Q: What surface does the binder cover on this target, a Coat F domain-containing protein from Bacillaceae?

Target: MLDVLQKIIDAACFSINLYQSLCGKMNDEKRKRQLQLFLEHGQKQYQSFQYLHFLINGTYYEHQPRPIVHDSTNDLIDTALFNEVRKTNWSYELFTNFTGTKKQIMKQALKHSLQCAAALLEMVEEVKLEQIRSAHETHG

Starting minibinder: VPEFESDEEAKAFLRFLKNRLEENPPSEDELLKIVYFFSDVITRFLRGFSPTTYRGLIALYRNVAKRLRKLDDD

Computed backbone of the complex, before any changes:
């Protein structure tokens, strides 16, 4: 359980960094505002996970930084989506094993990841539709 | 991009889940289990889906999020 929580904390930090990078690359004001909200909510979720880690282990987790190695906006969107999906899997595992306040924190994490994943899927859909349109124009 | 499950099978499954959600109010546990199940499917098949299937996934996620928020208000 503690090892899963540590993975979630690492993933939460990575999500924050990914959303910050995506916000800097996006030109669409609606998407920028949406990513900014994800960043802000993600920081609050990170704090909640560290609170849980302190309650369980008596210490905060010294998270492991994960560098962003992708330069393209499309690769960053894909990476952020996969990261939210992994956070969902780990959060669900803890949600089923926790009770009380710990369970509620994991439930909120699942809801947050769900909202983020839905928005990221919309962004992926936009990329796929653009690729289909571009391929049609190229092939004639 | 590897293709394990056909796009048609994914579409059919999404229609089944949509109908299940509309037929009876699902429990919170059912909603969270749907989220968990689709997280695995998304990981495996993200790049193999058609635009229609992506729209179905987005609609499902939004529906589940809306229902979970409504349960919190209760």
């Amino acid at each position: 359980m503690l090892d899963v929580l540590q993975k979630i904390i690492d993933a939460a930090c990575f999500s924050i960094n990914l959303y910050q990078s995506l916000c800097g690359k996006m030109n669409d004001e609606k998407r920028k505002r949406q990513l900014q909200l994800f960043l802000e909510h993600g920081q609050k979720q990170y704090q909640s996970f560290q609170y849980l880690h302190f309650l369980i282990n008596g210490t905060y987790y010294e998270h492991q930084p994960r560098p962003i190695v992708h330069d393209s906006t499309n690769d960053l969107i894909d990476t952020a989506l996969f990261n939210e999906v992994r956070k969902t899997n780990w959060s669900y595992e803890l949600f089923t094993n926790f009770t009380g306040t710990k369970k509620q924190i994991m439930k909120q994490a699942l809801k947050h990841s769900l909202q983020c994943a839905a928005a990221l899927l919309e962004m992926v859909e936009e990329v796929k539709l653009e690729q289909i349109r571009s391929a049609h124009e190229t092939h004639g | 991009v590897p293709e394990f499950e056909s796009d048609e099978e994914a579409k059919a499954f999404l229609r089944f889940l949509k109908n299940r959600l509309e037929e009876n109010p699902p429990s919170e546990d059912e909603l969270l289990k749907i989220v968990y199940f689709f997280s695995d499917v998304i990981t495996r098949f993200l790049r193999g889906f058609s635009p229609t299937t992506y729209r179905g996934l987005i609609a499902l996620y939004r529906n589940v999020a809306k229902r979970l928020r409504k349960l919190d208000d209760d």

A: Its second and third helices cover a helical face with a largely hydrophobic middle and charged edges. Residues cited here from Asp78 upward are the target's, and lower numbers are the binder's. Every structure and binding effect is computed, not measured.

Q: Ser39 hydrogen-bonds to Asn89, while Tyr54 and Ile58 lie against Leu121 and Glu125. Could Ser39 to Met, Tyr54 to His and Ile58 to Glu cost the binder some grip?

A: Yes, the predicted grip loosens sharply, and no reliable pose emerges. Glu58 may be repelled by Glu122 and Glu125, though any of the replacements could contribute.

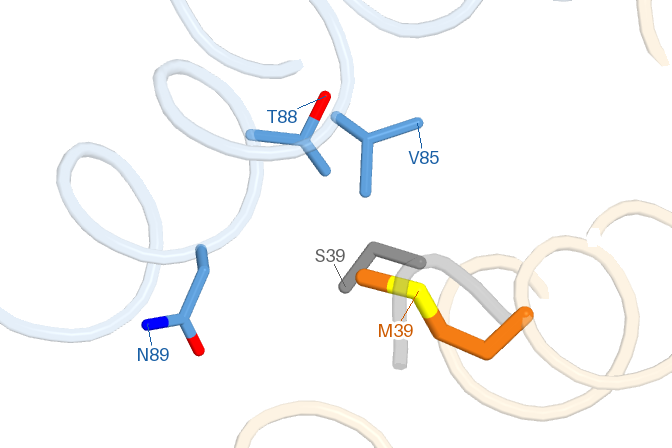
Ser39 to Met near Val85, Thr88 and Asn89, with the old side chain gray, the new one orange and target residues blue. Dashes in these pictures mark polar contacts in a single prediction; only those that persist from model to model count as bonds in the text.

Q: Lys33 grazes Tyr92, and Ile42 rests on Leu81 and Val85. Do Lys33 to Met and Ile42 to Glu damage the interface?

A: Yes, predicted binding suffers badly, and the binder's placement becomes uncertain. Burying a charge against hydrophobic residues is a plausible cause.

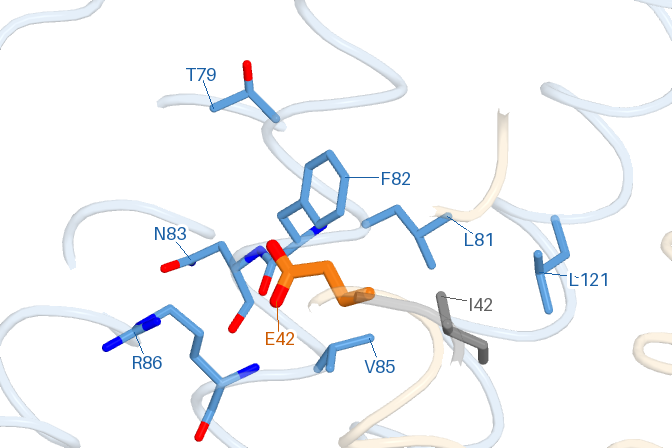
Ile42 to Glu near Leu81 and Val85, overlaid on the earlier pose.

Q: Pro51 touches Leu129. Does Pro51 to Ile cost anything?

A: No, modelled binding holds about level. Isoleucine also reaches Glu125 and Lys128, but these peripheral contacts seem to add little. The starting design remains the running best.

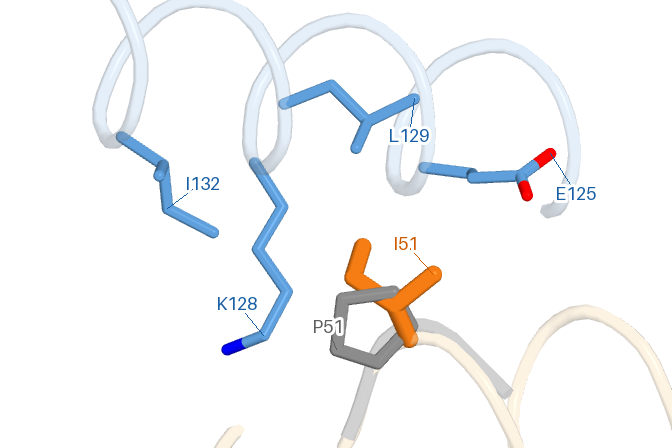
Pro51 to Ile near Glu125, Lys128 and Leu129.

Q: Tyr36 contacts Asn89 and Tyr92, Tyr54 spans Leu121 to Lys128, and Tyr61 covers Leu114, Ala117, Ala118 and Leu121. Would Tyr36 to Trp, Tyr54 to Phe and Tyr61 to Val be worth keeping?

A: Yes, predicted binding improves, making this the running best. Trp36 meets Tyr92, Phe54 keeps Leu121, Val124 and Glu125, and Val61 keeps Leu114 and Ala118. Ile42 gains Leu121, while Arg47 loses its salt bridge to Asp78. Less polar side chains may suit this face, but none earns the credit alone.

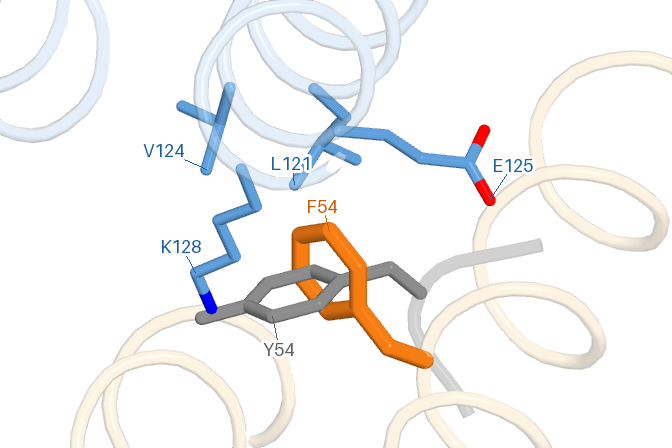
Tyr54 to Phe near Leu121, Val124, Glu125 and Lys128.

Q: Trp36 leans on Tyr92, and Ile42 on Leu81, Val85 and Leu121. Would Trp36 to Phe with Ile42 to Thr make binding worse or better?

A: Much worse in the prediction, with no dependable pose. Both side chains shrink and threonine adds polarity, probably weakening the hydrophobic packing.

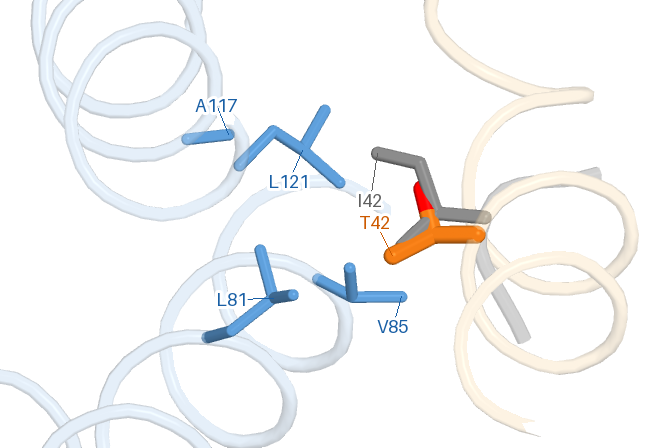
Ile42 to Thr near Leu81, Val85 and Leu121.

Q: Val64 touches Leu114. Does Val64 to Ile retain, exceed or fall short of the running best's binding?

A: It is predicted to fall short. Ile64 still touches Leu114, and Leu32, Val35 and Trp36 gain contacts, so the contacts do not explain the decline.

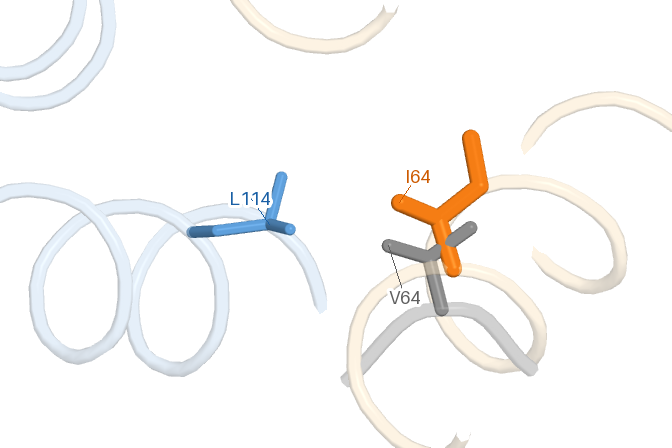
Val64 to Ile beside Leu114.

Q: Glu28 forms salt bridges with Lys107 and Lys111. Could Glu28 to Leu loosen the grip?

A: Yes, the computed grip loosens greatly, leaving no trustworthy pose. Leucine cannot pair with the lysines, which suggests that this charge anchors the binder.

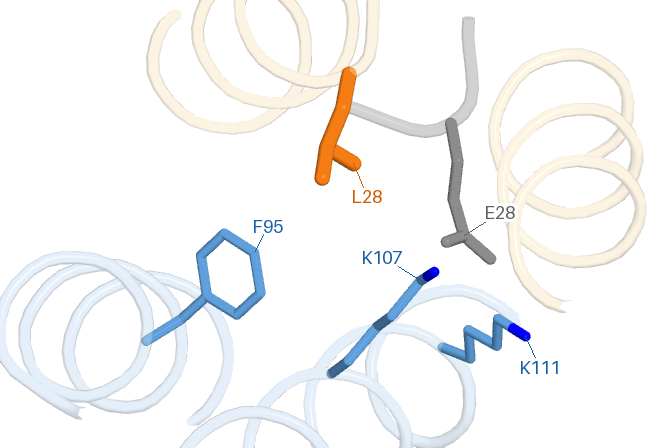
Glu28 to Leu near Phe95, Lys107 and Lys111.

Q: Lys33 now rests on Tyr92. Can you tell me whether Lys33 to Glu harms the interface?

A: It is expected to benefit binding, and becomes the running best. Glu33 still meets Tyr92, Trp36 gains a hydrogen bond to Asn89, and the Phe49 backbone gains one to Lys128. The benefit may be indirect, through how the binder sits.

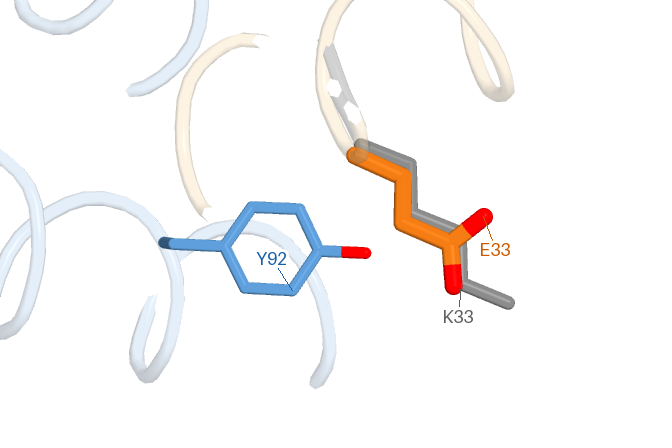
Lys33 to Glu beside Tyr92.

Q: Glu33 touches Tyr92, Ser39 bonds to Asn89, and Phe54 contacts Leu121, Val124 and Lys128. Do Glu33 to Leu, Ser39 to Ala and Phe54 to Leu cost us binding?

A: Yes, much predicted binding is lost. Leu33 makes no lasting contact, Ala39 gives up the hydrogen bond, Leu54 trades Leu121 for Glu125, and Glu28 loses its bridge to Lys111. Several of these losses could matter.

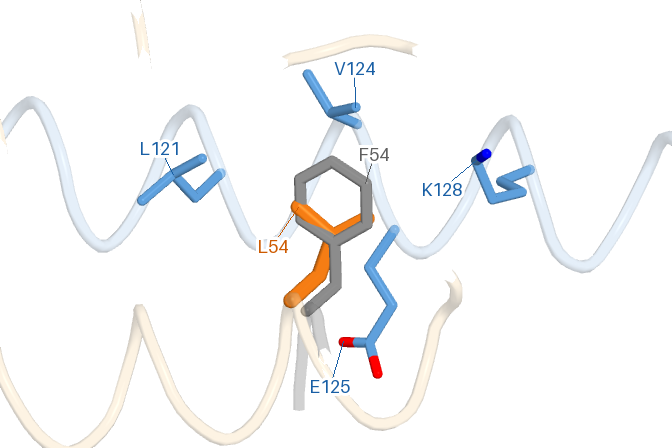
Phe54 to Leu near Leu121, Val124, Glu125 and Lys128.

Q: Ser50 skims Lys128, Ile58 contacts Leu121, Glu122 and Glu125, and Ala65 touches Leu114. Are Ser50 to Trp, Ile58 to Met and Ala65 to Val worth adopting?

A: No, modelled binding declines steeply, and no convincing complex forms. Added bulk or a changed shape may stop the third helix from lying close.

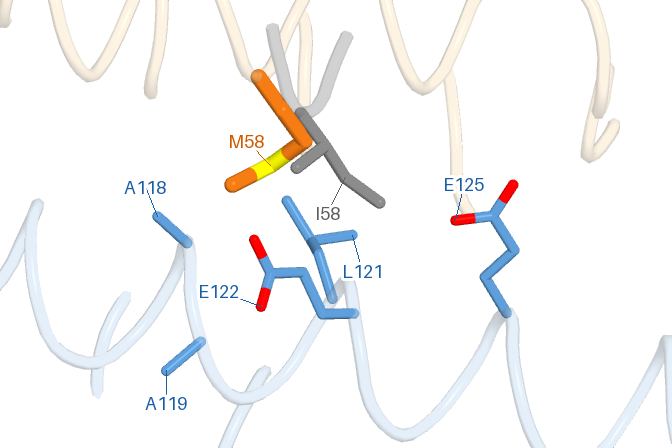
Ile58 to Met near Leu121, Glu122 and Glu125.

Q: Phe49 bonds through its backbone to Lys128, Arg62 pairs with Glu122, and Leu68 lies on Lys111. Would Phe49 to Tyr, Arg62 to Ile and Leu68 to Ile hurt or help?

A: Predicted binding is far worse, with the pose unresolved. Isoleucine cannot keep the Glu122 salt bridge, which may be part of the cause.

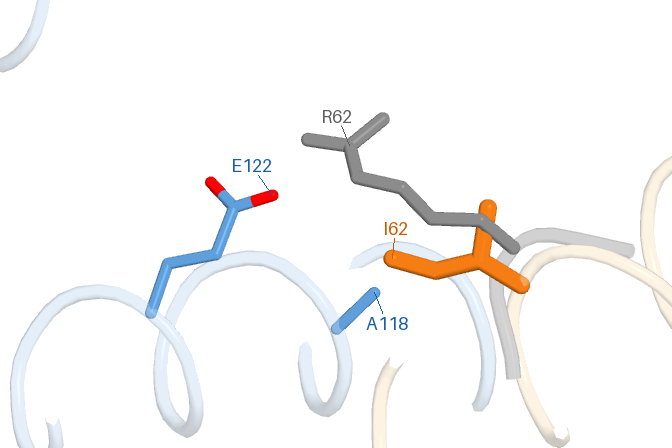
Arg62 to Ile near Ala118 and Glu122, overlaid on the earlier pose.

Q: Ser50 is near Lys128, Ile58 lies on Leu121, and Asp72 pairs with Lys111. How does a variant with Ser50 to Ile, Ile58 to Phe and Asp72 to Glu compare with the running best?

A: It falls far short in the prediction and finds no clear placement. A ring at 58 may crowd the target, though that replacement is not isolated.

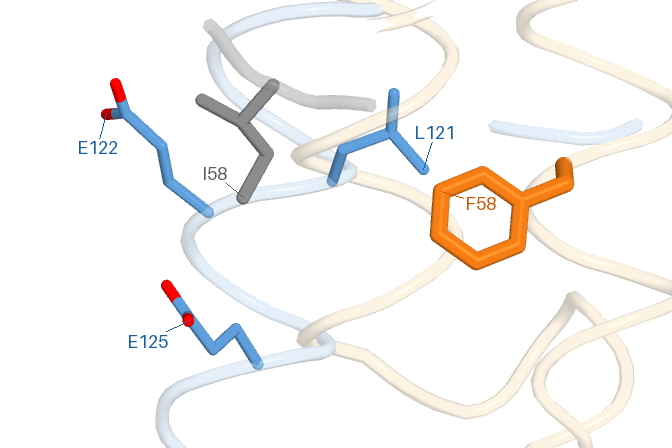
Ile58 to Phe near Leu121, Glu122 and Glu125, overlaid on the earlier pose.

Q: Ser39 touches Val85 and Thr88 and bonds to Asn89, while Leu46 sits on Leu81 and Phe82. Could Ser39 to Ala with Leu46 to Tyr weaken the grip?

A: No, the predicted grip tightens, and this becomes the running best. Ala39 touches only Thr88, while Tyr46 keeps leucine's partners and hydrogen-bonds to Asp78. Ile42 gains Phe82, and Phe49 loses its bond to Lys128. Tyrosine plausibly suits a hydrophobic patch with an acidic rim, but the two replacements cannot be separated.

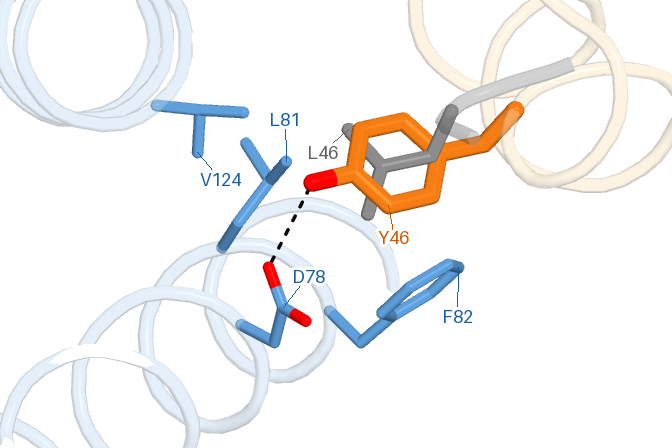
Leu46 to Tyr near Asp78, Leu81 and Phe82.

Q: Val35 touches Leu114, and Asp40 has no consistent partner. Do Val35 to Phe and Asp40 to Asn damage the interface?

A: Yes, binding is expected to suffer. Phe35 adds Thr88, Ser113 and Ala117, and Asn40 bonds to Asn89. However, Phe38 loses Leu114, Ile42 loses Phe82 and Ile58 loses Glu122, so the ring may displace its neighbors.

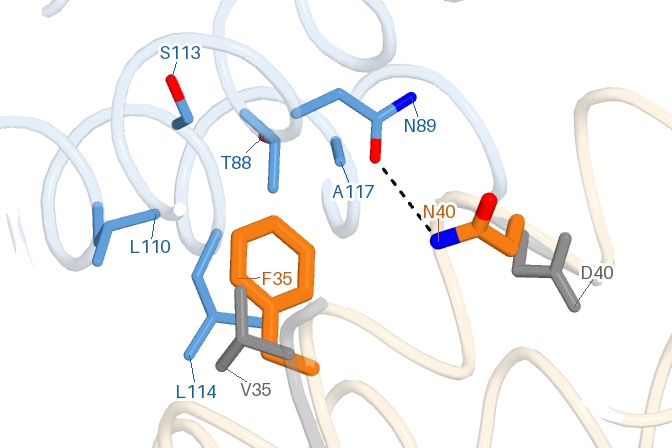
Val35 to Phe and Asp40 to Asn near Thr88, Asn89 and Leu114.

Q: Arg62 forms a salt bridge with Glu122. Is there a cost to Arg62 to Lys?

A: Yes, computed binding drops. Lys62 keeps the bridge, though Ile42 loses Phe82. Charge alone seems insufficient, and arginine's reach or broader head may fit better.

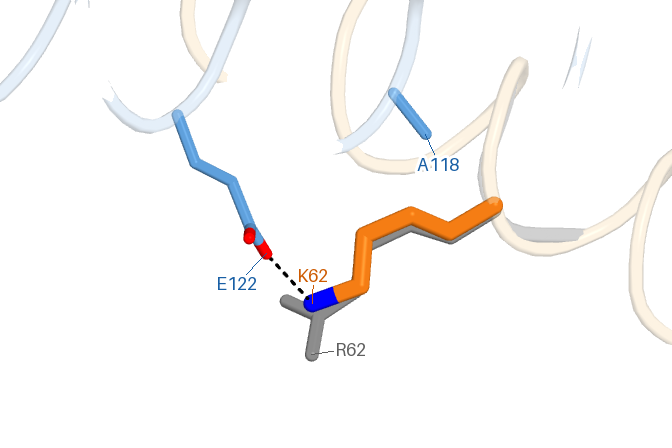
Arg62 to Lys near Ala118 and Glu122.

Q: Would Val35 to Phe alone, at the Leu114 contact, be worth keeping?

A: No, predicted binding declines severely. The ring reaches the same partners as before, Phe38 again loses Leu114, and Phe54 loses Lys128. This supports crowding, and suggests that Asn40 softened the earlier loss.

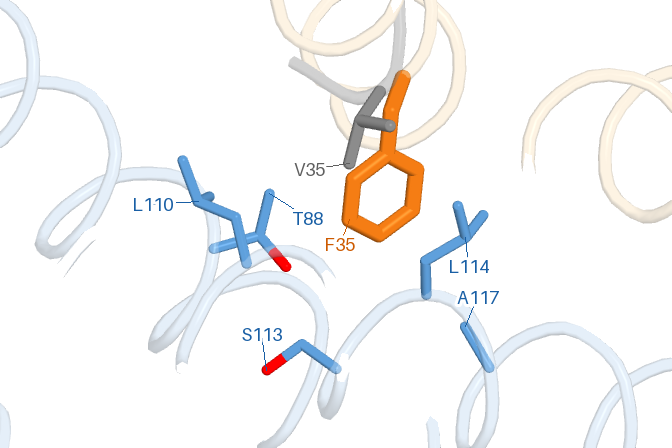
Val35 to Phe near Thr88, Ser113, Leu114 and Ala117.

Q: Ile42 contacts Leu81, Phe82 and Val85, and Val61 contacts Leu114 and Ala118. Would Ile42 to Leu with Val61 to Leu be worse or better?

A: Far worse, as modelled, with no credible pose. Both stay hydrophobic, so shape probably matters at one or both positions.

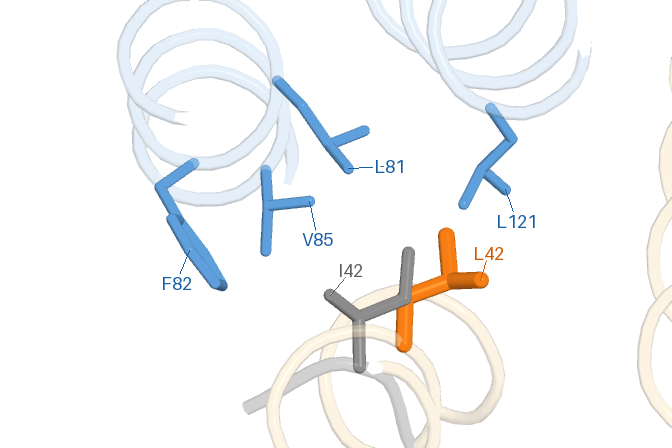
Ile42 to Leu near Leu81, Phe82 and Val85.

Q: Which design is best overall?

A: The one carrying Lys33 to Glu, Tyr36 to Trp, Ser39 to Ala, Leu46 to Tyr, Tyr54 to Phe and Tyr61 to Val. It is predicted to bind far better than the start.

Final sequence: VPEFESDEEAKAFLRFLKNRLEENPPSEDELLEIVWFFADVITRFYRGFSPTTFRGLIALVRNVAKRLRKLDDD

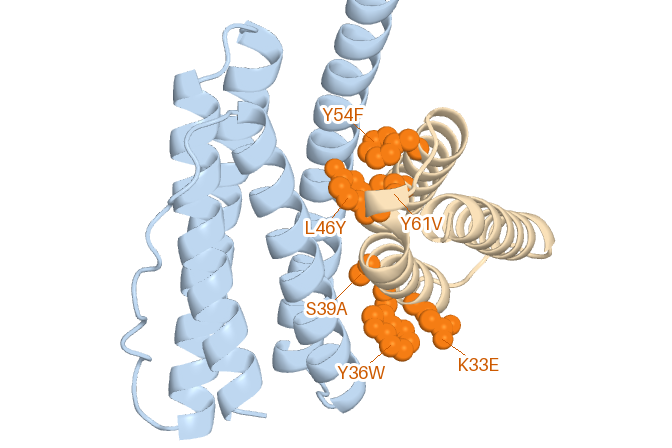
The final complex, with the target pale blue, the binder pale orange and side chains that differ from the start as orange spheres.

Q: What does this target want from a binder?

A: The predictions favor closely fitted hydrophobic side chains: Val35, Val61, Val64 and Ala65 around Leu114, Ile42 on Leu81, Phe82 and Val85, and Phe54 and Ile58 on Leu121. They favor aromatics that also hydrogen-bond, Trp36 to Asn89 and Tyr46 to Asp78, and glutamate over lysine at 33. At the edges they favor opposite charges, with Glu28 facing Lys107 and Lys111, Asp72 facing Lys111, and Arg62 facing Glu122.

The clearest things to avoid, each tried alone, are removing the charge at 28, enlarging Val35 or Val64, and putting lysine at 62. Every variant altering Ile42 or Ile58 also fares poorly in the predictions, though always alongside other replacements.